# Side-chain swaps in a minibinder against a MaoC family dehydratase

The target is a MaoC family dehydratase from *Streptomyces*.

Target sequence: MTEAATTGALTAEAATAELVPDEVMLLRFGAVTRNTHRIHYDTAFARSEGLAGPVVMAQLHGCLLHRAAAAHAGPAGRVREVSWQNRAPAHPGDRLTVTSTVRDADPVSGEITLDLVEHRTDGAVCCRGHAVVVPDRTRD

Starting binder sequence: MWNYRMIILGSRRSTDDDGDEYYWLAARFYSDDDDDDDDDGRVVYLVFKRDDDDDRDRLFLALRLRDD

Here is the predicted structure of the unmutated complex.
């Protein structure tokens, strides 16, 4: 047992992932994922649709959800899949934070299901979902 | 309300000599949303870089790979 383990336990208990997306990130991400809807990159268009500004695409939310699940799984574990639904929109400059909670653990496969929630700084839920995590099994 | 899913092919976290962190992700994205999604099953390879001193992530590299 080490000091890092104690600090890690507190960090792991509150294990979160965060991201502050910006317009350049949205542009690059949208280009590679072929997400060409104007609400993701055109401020005037997004506002004409009643949004405060460009909107973070669902797939980028998925990447942040994955980061949180990967942090829970640890360096030797892996995330097999992530599933989610969007709720409130997120915009460049928002600080997005994901928290995870263990829902279930399969004693046969060793797989763990995590519930995931992503919040904006103001507390609004941007998405909810889950991940399937394969922890590092003891191979000894 | 649209259902989104991501299948992870691989991911890794690494740190370079300057202390910057990189988050590597290879994944396939799926959904039942027609407007903003890629449904062709192609792999997207992403590298996020976090500068050691300001907590900001940047999308450092993004590639769309052909798998057929």
């Amino acid at each position: 047992m080490t000091e890092a383990a104690t600090t890690g336990a507190l960090t792991a208990e509150a294990a979160t992932a965060e991201l502050v997306p910006d317009e350049v990130m949205l542009l690059r991400f949208g280009a590679v994922t072929r997400n060409t809807h104007r609400i993701h990159y055109d401020t005037a268009f997004a506002r004409s649709e009643g949004l405060a500004g460009p909107v973070v695409m669902a797939q980028l939310h998925g990447c942040l959800l994955h980061r949180a699940a990967a942090a829970h799984a640890g360096p030797a574990g892996r995330v097999r899949e992530v599933s989610w639904q969007n709720r409130a929109p997120a915009h460049p400059g928002d600080r997005l934070t994901v928290t995870s909670t263990v829902r279930d653990a399969d004693p046969v496969s060793g797989e763990i299901t995590l519930d995931l929630v992503e919040h904006r700084t103001d507390g609004a839920v941007c998405c909810r979902g889950h991940a399937v995590v394969v922890p590092d099994r003891t191979r000894d | 309300m649209w259902n989104y899913r991501m299948i992870i092919l691989g991911s890794r976290r690494s740190t370079d000599d300057d202390g910057d962190e990189y988050y590597w992700l290879a994944a396939r994205f799926y959904s039942d949303d027609d407007d903003d999604d890629d449904d062709d099953g192609r792999v997207v390879y992403l590298v996020f870089k976090r500068d050691d001193d300001d907590d900001r992530d940047r999308l450092f590299l993004a590639l769309r790979l052909r798998d057929d």

All structures and binding outcomes here are predictions from a modeled interface, not measurements.

## 1. Phe29 and Asp38

The first design puts serine in place of binder Phe29, which rests against target Gln59, and leucine in place of Asp38, a loop residue grazing target Thr33. The pair likely disfavors complex formation, so the starting binder remains the current lead. Ser29 hydrogen-bonds to Gln59 and Leu38 lies against it, but these contacts may not compensate for the lost ring.

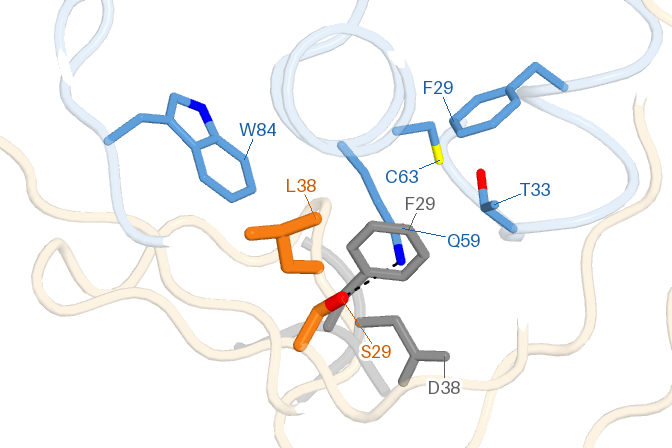
Serine and leucine in place of Phe29 and Asp38 near target Thr33 and Gln59, with old side chains gray, new ones orange and target residues blue. Dashes in these pictures mark polar contacts in a single prediction; the discussion ignores those that don't recur across predictions.

## 2. Tyr23 and Phe48

Leucine goes in place of both Tyr23, which touches target Arg67 and hydrogen-bonds to His66, and Phe48, which contacts target Leu60 and Cys63. With these swaps, the binder is predicted to bind more loosely. Leu23 keeps only His66, without the hydrogen bond, and Leu48 only Cys63. Leucines probably cover this target helix less fully than rings do.

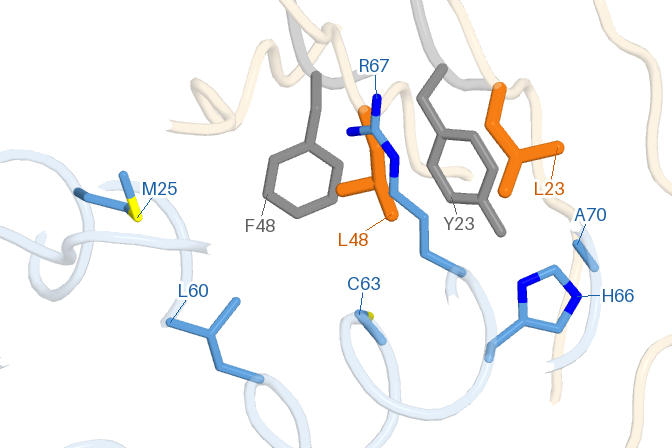
Leucine in place of Tyr23 and Phe48, near target Leu60, Cys63, His66 and Arg67.

## 3. Ile8 and Leu59

This design has leucine in place of Ile8, which contacts target His66, Val79 and Arg80, and proline in place of Leu59, which contacts target Arg28 and Phe29. Following these swaps, predicted binding is far weaker. Leu8 retains its partners and adds target Glu81, whereas Pro59 reaches only target Met25 and loses a backbone hydrogen bond to Arg28. Proline, which lacks an amide hydrogen and suits strands poorly, is the likelier cause.

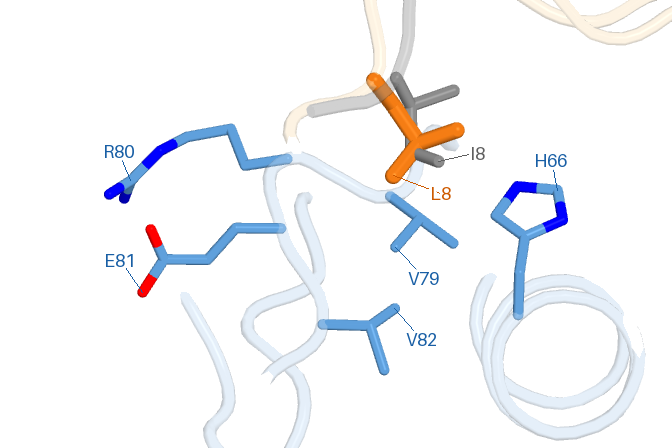
Leucine in place of Ile8, near target His66, Val79, Arg80 and Glu81.

## 4. Phe48 and Leu63

Leucine again stands in place of Phe48, beside target Leu60 and Cys63, now with tyrosine in place of Leu63, which grazes target Val32. There is reason to expect weaker binding. Tyr63 stays peripheral, while Leu48 loses both partners and only brushes target Arg67, suggesting that this nonpolar patch needs phenylalanine's reach.

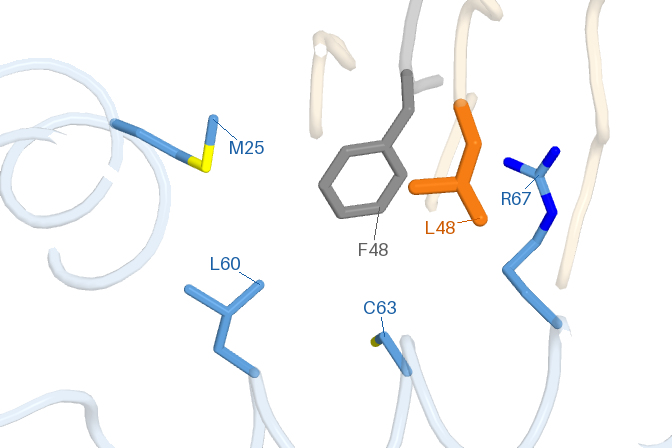
Leucine in place of Phe48, near target Leu60, Cys63 and Arg67.

## 5. Met1 and Ala62

The swaps are phenylalanine in place of Met1, which lies against target Gln85 and Arg87, and glycine in place of Ala62, which touches target Val32. Together they likely favor complex formation, and this design becomes the current lead.

Phe1 keeps the same partners, and Gly62 nearly leaves Val32. Binder Phe48 gains target Phe29, binder Asp55 forms a salt bridge with target Arg95, and binder Arg64 shifts its hydrogen bond from the backbone of target Val32 to that of Thr33. The binder may settle more snugly, though neither swap can be credited alone.

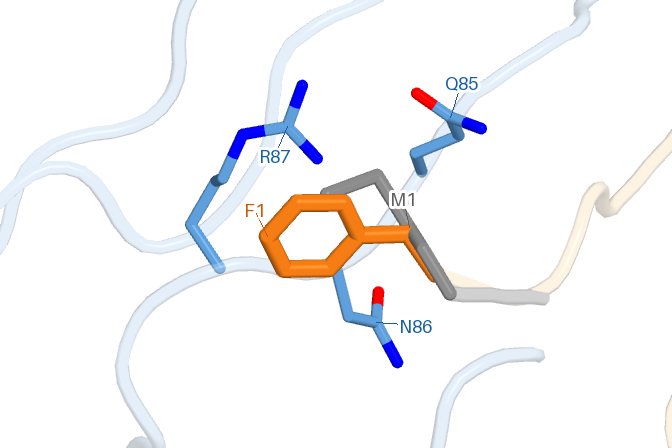
Phenylalanine in place of Met1, near target Gln85 and Arg87.

## 6. Trp2 and Asp57

Alanine goes in place of Trp2, which skims target Trp84 to Asn86, and leucine in place of Asp57, which touches target Leu19 and forms a salt bridge with Arg67. Once these swaps are made, the binder is expected to bind more loosely. Ala2 remains marginal, and Leu57 only grazes target Met25. The lost charge pair is a plausible cause.

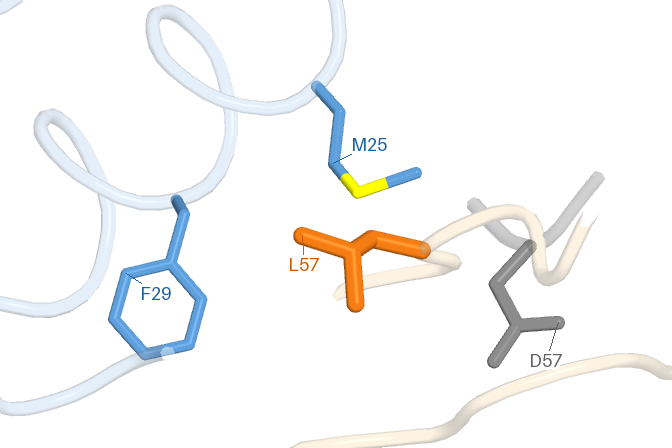
Leucine in place of Asp57 near target Met25 and Phe29, with the old binder overlaid on the new pose.

## 7. Phe1 and Phe48

This design carries serine in place of Phe1, beside target Gln85 and Arg87, and tyrosine in place of Phe48, which contacts target Phe29, Leu60 and Cys63. Following these swaps, the binder is predicted to bind much more weakly. Ser1 makes no lasting contact, and Tyr48 retains only Cys63. The added hydroxyl may fit this nonpolar patch poorly, although both swaps could contribute.

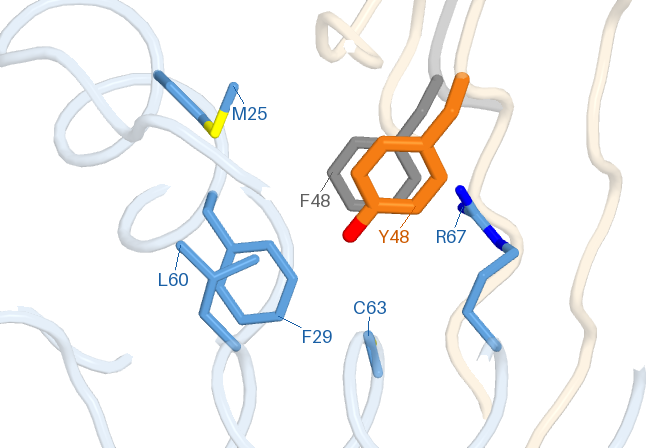
Tyrosine in place of Phe48, near target Phe29, Leu60 and Cys63.

## 8. Asp35 and Leu46

Asparagine stands in place of Asp35, which brushes target His37, and isoleucine in place of Leu46, which rests on target Phe29. There is reason to expect binding that is neither appreciably stronger nor weaker, and the current lead stays. Asn35 has no stable partner, while Ile46 preserves the contact with Phe29, probably because its size and hydrophobicity match leucine's.

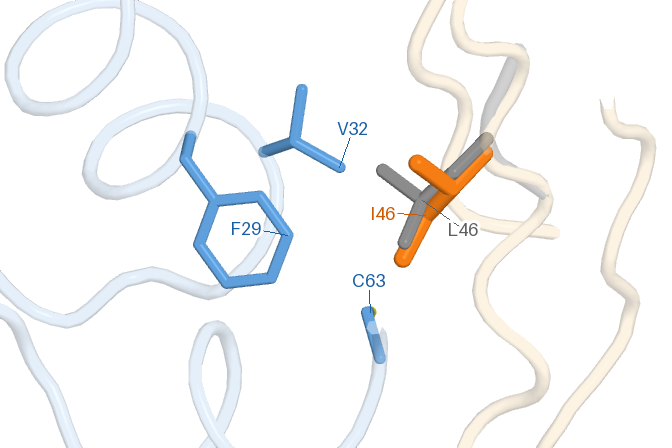
Isoleucine in place of Leu46, near target Phe29, Val32 and Cys63.

## 9. Asp57 and Arg64

Serine goes in place of Asp57, the salt-bridge partner of target Arg67, and lysine in place of Arg64, which touches target Arg34 and hydrogen-bonds to the Thr33 backbone. The pair likely disfavors complex formation. Ser57 hydrogen-bonds to Arg67 but offers no countercharge. Lys64 touches target Val32 and Arg34, losing the hydrogen bond while keeping like charges close. Either change could be costly.

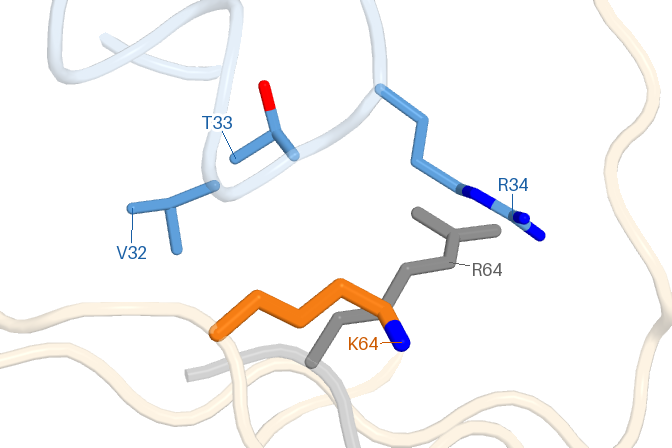
Lysine in place of Arg64, near target Val32, Thr33 and Arg34.

## 10. Phe1 and Phe29

The swaps are alanine in place of Phe1, beside target Gln85 and Arg87, and leucine in place of binder Phe29, beside target Gln59. With both, the binder is predicted to bind about as before, and neither is kept. Leu29 maintains its contact, whereas Ala1 scarcely reaches Gln85. Neither ring appears essential, which points toward Tyr48 as the larger problem in design 7.

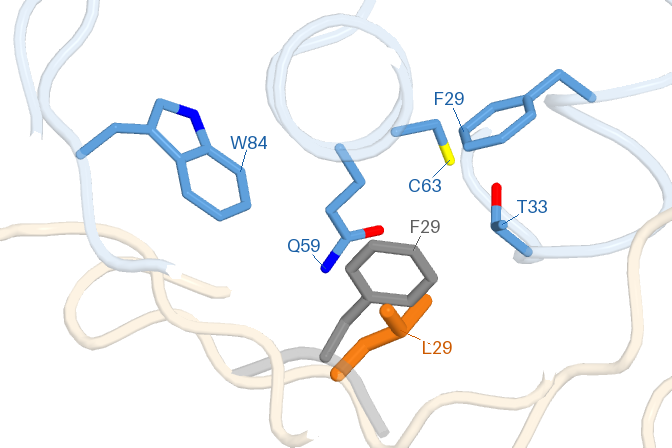
Leucine in place of binder Phe29, near target Gln59 and Trp84.

## 11. Ile8 and Asp38

This design has valine in place of Ile8, which contacts target His66, Val79 and Arg80, and glutamate in place of Asp38, now lying against target Arg34. Following these swaps, the binder is predicted to bind more strongly, and it becomes the current lead.

Val8 preserves the old contacts, including a backbone hydrogen bond to Arg80. Glu38 nestles against target Thr33, Asn35 and Gln59 and hydrogen-bonds to each. Its extra methylene plausibly brings the carboxylate within reach of this polar cluster, although valine may also contribute.

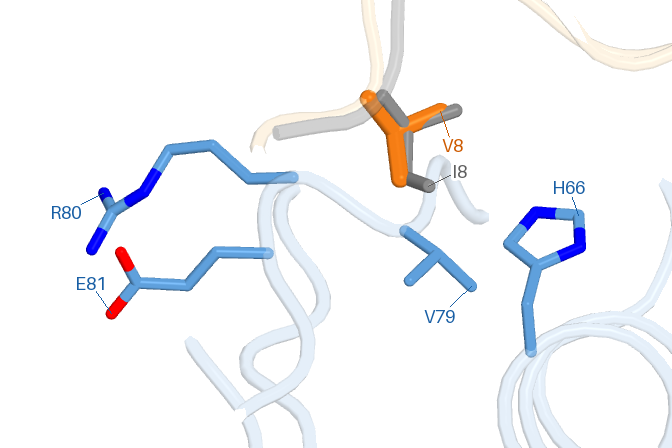
Valine in place of Ile8, near target His66, Val79 and Arg80.

## 12. Tyr4 and Leu59

Asparagine goes in place of Tyr4, which contacts target Ala58 and Trp84, and phenylalanine in place of Leu59, which contacts target Arg28 and Phe29. There is reason to expect that this weakens binding. Asn4 keeps the backbone pairing with Trp84 and adds a side-chain hydrogen bond, but loses Ala58. Phe59 gains target Met25 and Val32 but loses the backbone bond to Arg28. The losses apparently outweigh the gains.

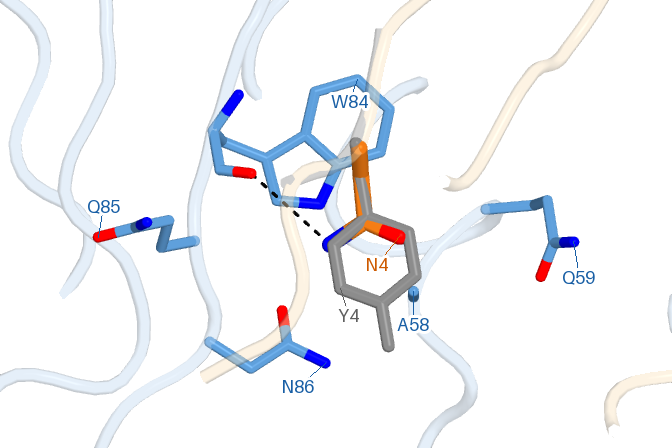
Asparagine in place of Tyr4, near target Ala58 and Trp84.

## 13. Arg5 and Arg50

Lysine stands in place of Arg5, which forms a salt bridge with target Glu81, and threonine in place of Arg50, which hydrogen-bonds to the backbone of target Glu18. These swaps likely disfavor complex formation. Lys5 keeps the salt bridge, while Thr50 loses touch with the target. Arg50's hydrogen bond may be worth more than any repulsion from nearby target Arg67.

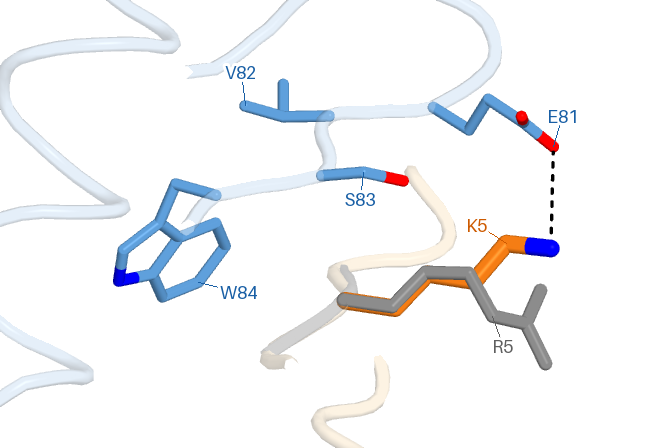
Lysine in place of Arg5, near target Glu81.

## 14. Tyr23 and Arg64

The design puts aspartate in place of Tyr23, which leans on target Arg67, and proline in place of Arg64, which lies against target Arg34. Once both are introduced, the binder is expected to bind more loosely. Asp23 forms a salt bridge with Arg67, but Pro64 has no lasting contact, and binder Ser11 loses its hydrogen bond to target His66. Losing the ring and putting proline in a strand could both hurt.

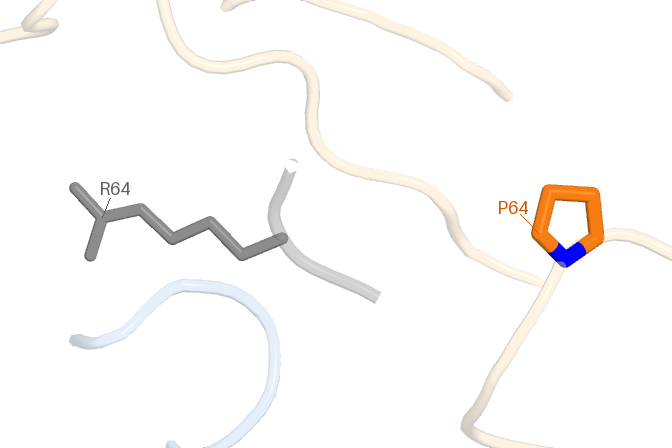
Proline in place of Arg64, with the old binder overlaid on the new pose and no target residue near enough to draw.

## 15. Asp37 and Arg64

Isoleucine goes in place of Asp37, which skims target Arg34 and Thr36, and methionine in place of Arg64, also beside Arg34. Following these swaps, predicted binding is about as strong as before, and the current lead stays. Met64 touches target Thr33 and Arg34 without charge repulsion, and Ile37 grazes target Gln59. Binder Asp39 loses its hydrogen bond to Gln59, perhaps offsetting any benefit.

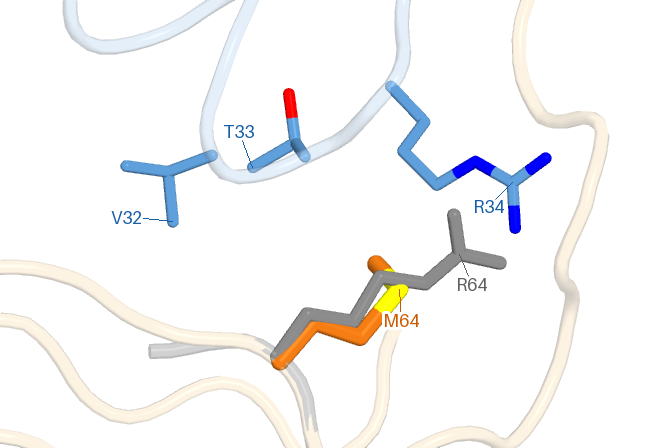
Methionine in place of Arg64, near target Val32, Thr33 and Arg34.

## 16. Tyr23 and Leu59

This design combines aspartate in place of Tyr23, beside target Arg67, with phenylalanine in place of Leu59, beside target Arg28 and Phe29. There is reason to expect weaker binding. Asp23 again pairs with Arg67, while Phe59 retains only Arg28, without the backbone bond. The salt bridge seems insufficient to repay these losses and that of binder Ser11's bond to target His66.

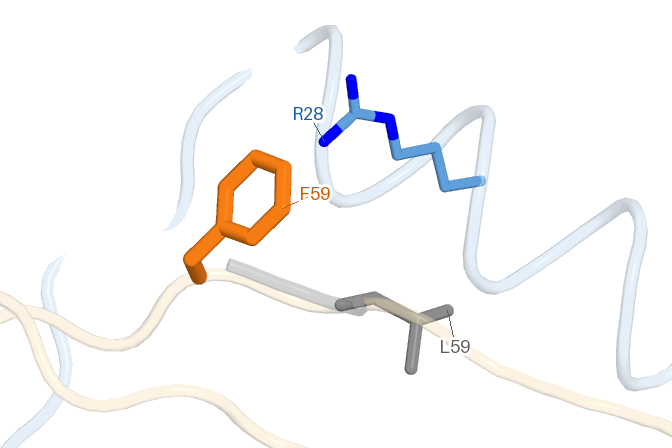
Phenylalanine in place of Leu59 near target Arg28, with the old binder overlaid on the new pose.

## 17. Tyr4 and Arg5

The swaps are asparagine in place of Tyr4, which contacts target Ala58 and Trp84, and lysine in place of Arg5, the partner of target Glu81. They likely disfavor complex formation. Lys5 keeps the salt bridge, while Asn4 bonds to the Trp84 backbone but again loses Ala58. The missing ring is a plausible cause, though it is never tested alone.

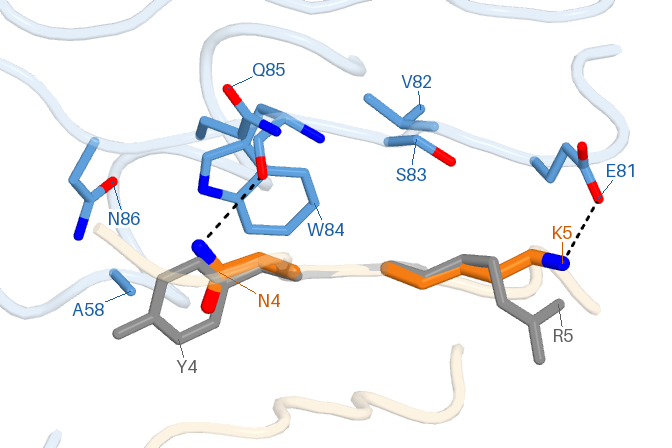
Asparagine and lysine in place of Tyr4 and Arg5, near target Ala58, Glu81 and Trp84.

## What the predictions favor

Design 11 is the best overall, with a confidently modeled interface and better predicted binding than the start. It carries forward Phe1, Val8, Glu38 and Gly62.

Final binder sequence: FWNYRMIVLGSRRSTDDDGDEYYWLAARFYSDDDDDDEDDGRVVYLVFKRDDDDDRDRLFLGLRLRDD

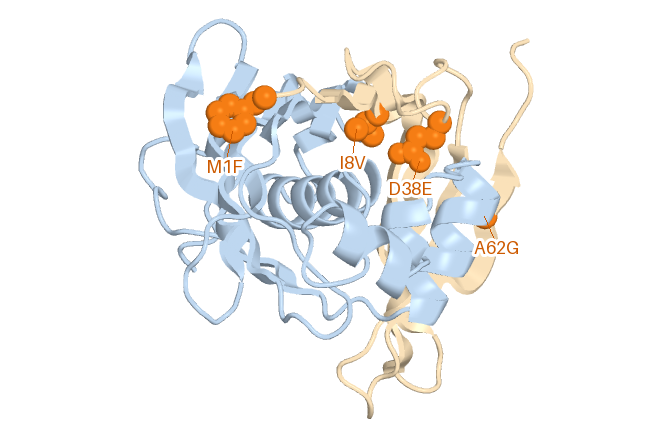
The final complex, with the target pale blue, the binder pale orange and side chains that differ from the start as orange spheres.

Because the swaps come in pairs, preferences at single positions are inferences. The predictions favor a binder strand whose Tyr4, Met6 and Val8 pair backbone to backbone with target Trp84, Val82 and Arg80, with a ring at position 4 and a branched aliphatic side chain at 8. Against the target's helices, they favor tyrosine at binder position 23, phenylalanine at 48 and leucine at 59. The preferred polar contacts join binder Asp57 to target Arg67, binder Arg50 to the target Glu18 backbone, and binder Glu38 to target Thr33, Asn35 and Gln59.

The binder appears to tolerate alanine at 1, leucine at 29, isoleucine at 46 and methionine at 64. The predictions argue against proline at strand positions 59 and 64, leucine or tyrosine at 48, phenylalanine at 59, smaller side chains at 4 and 23, and removing the negative charge at 57.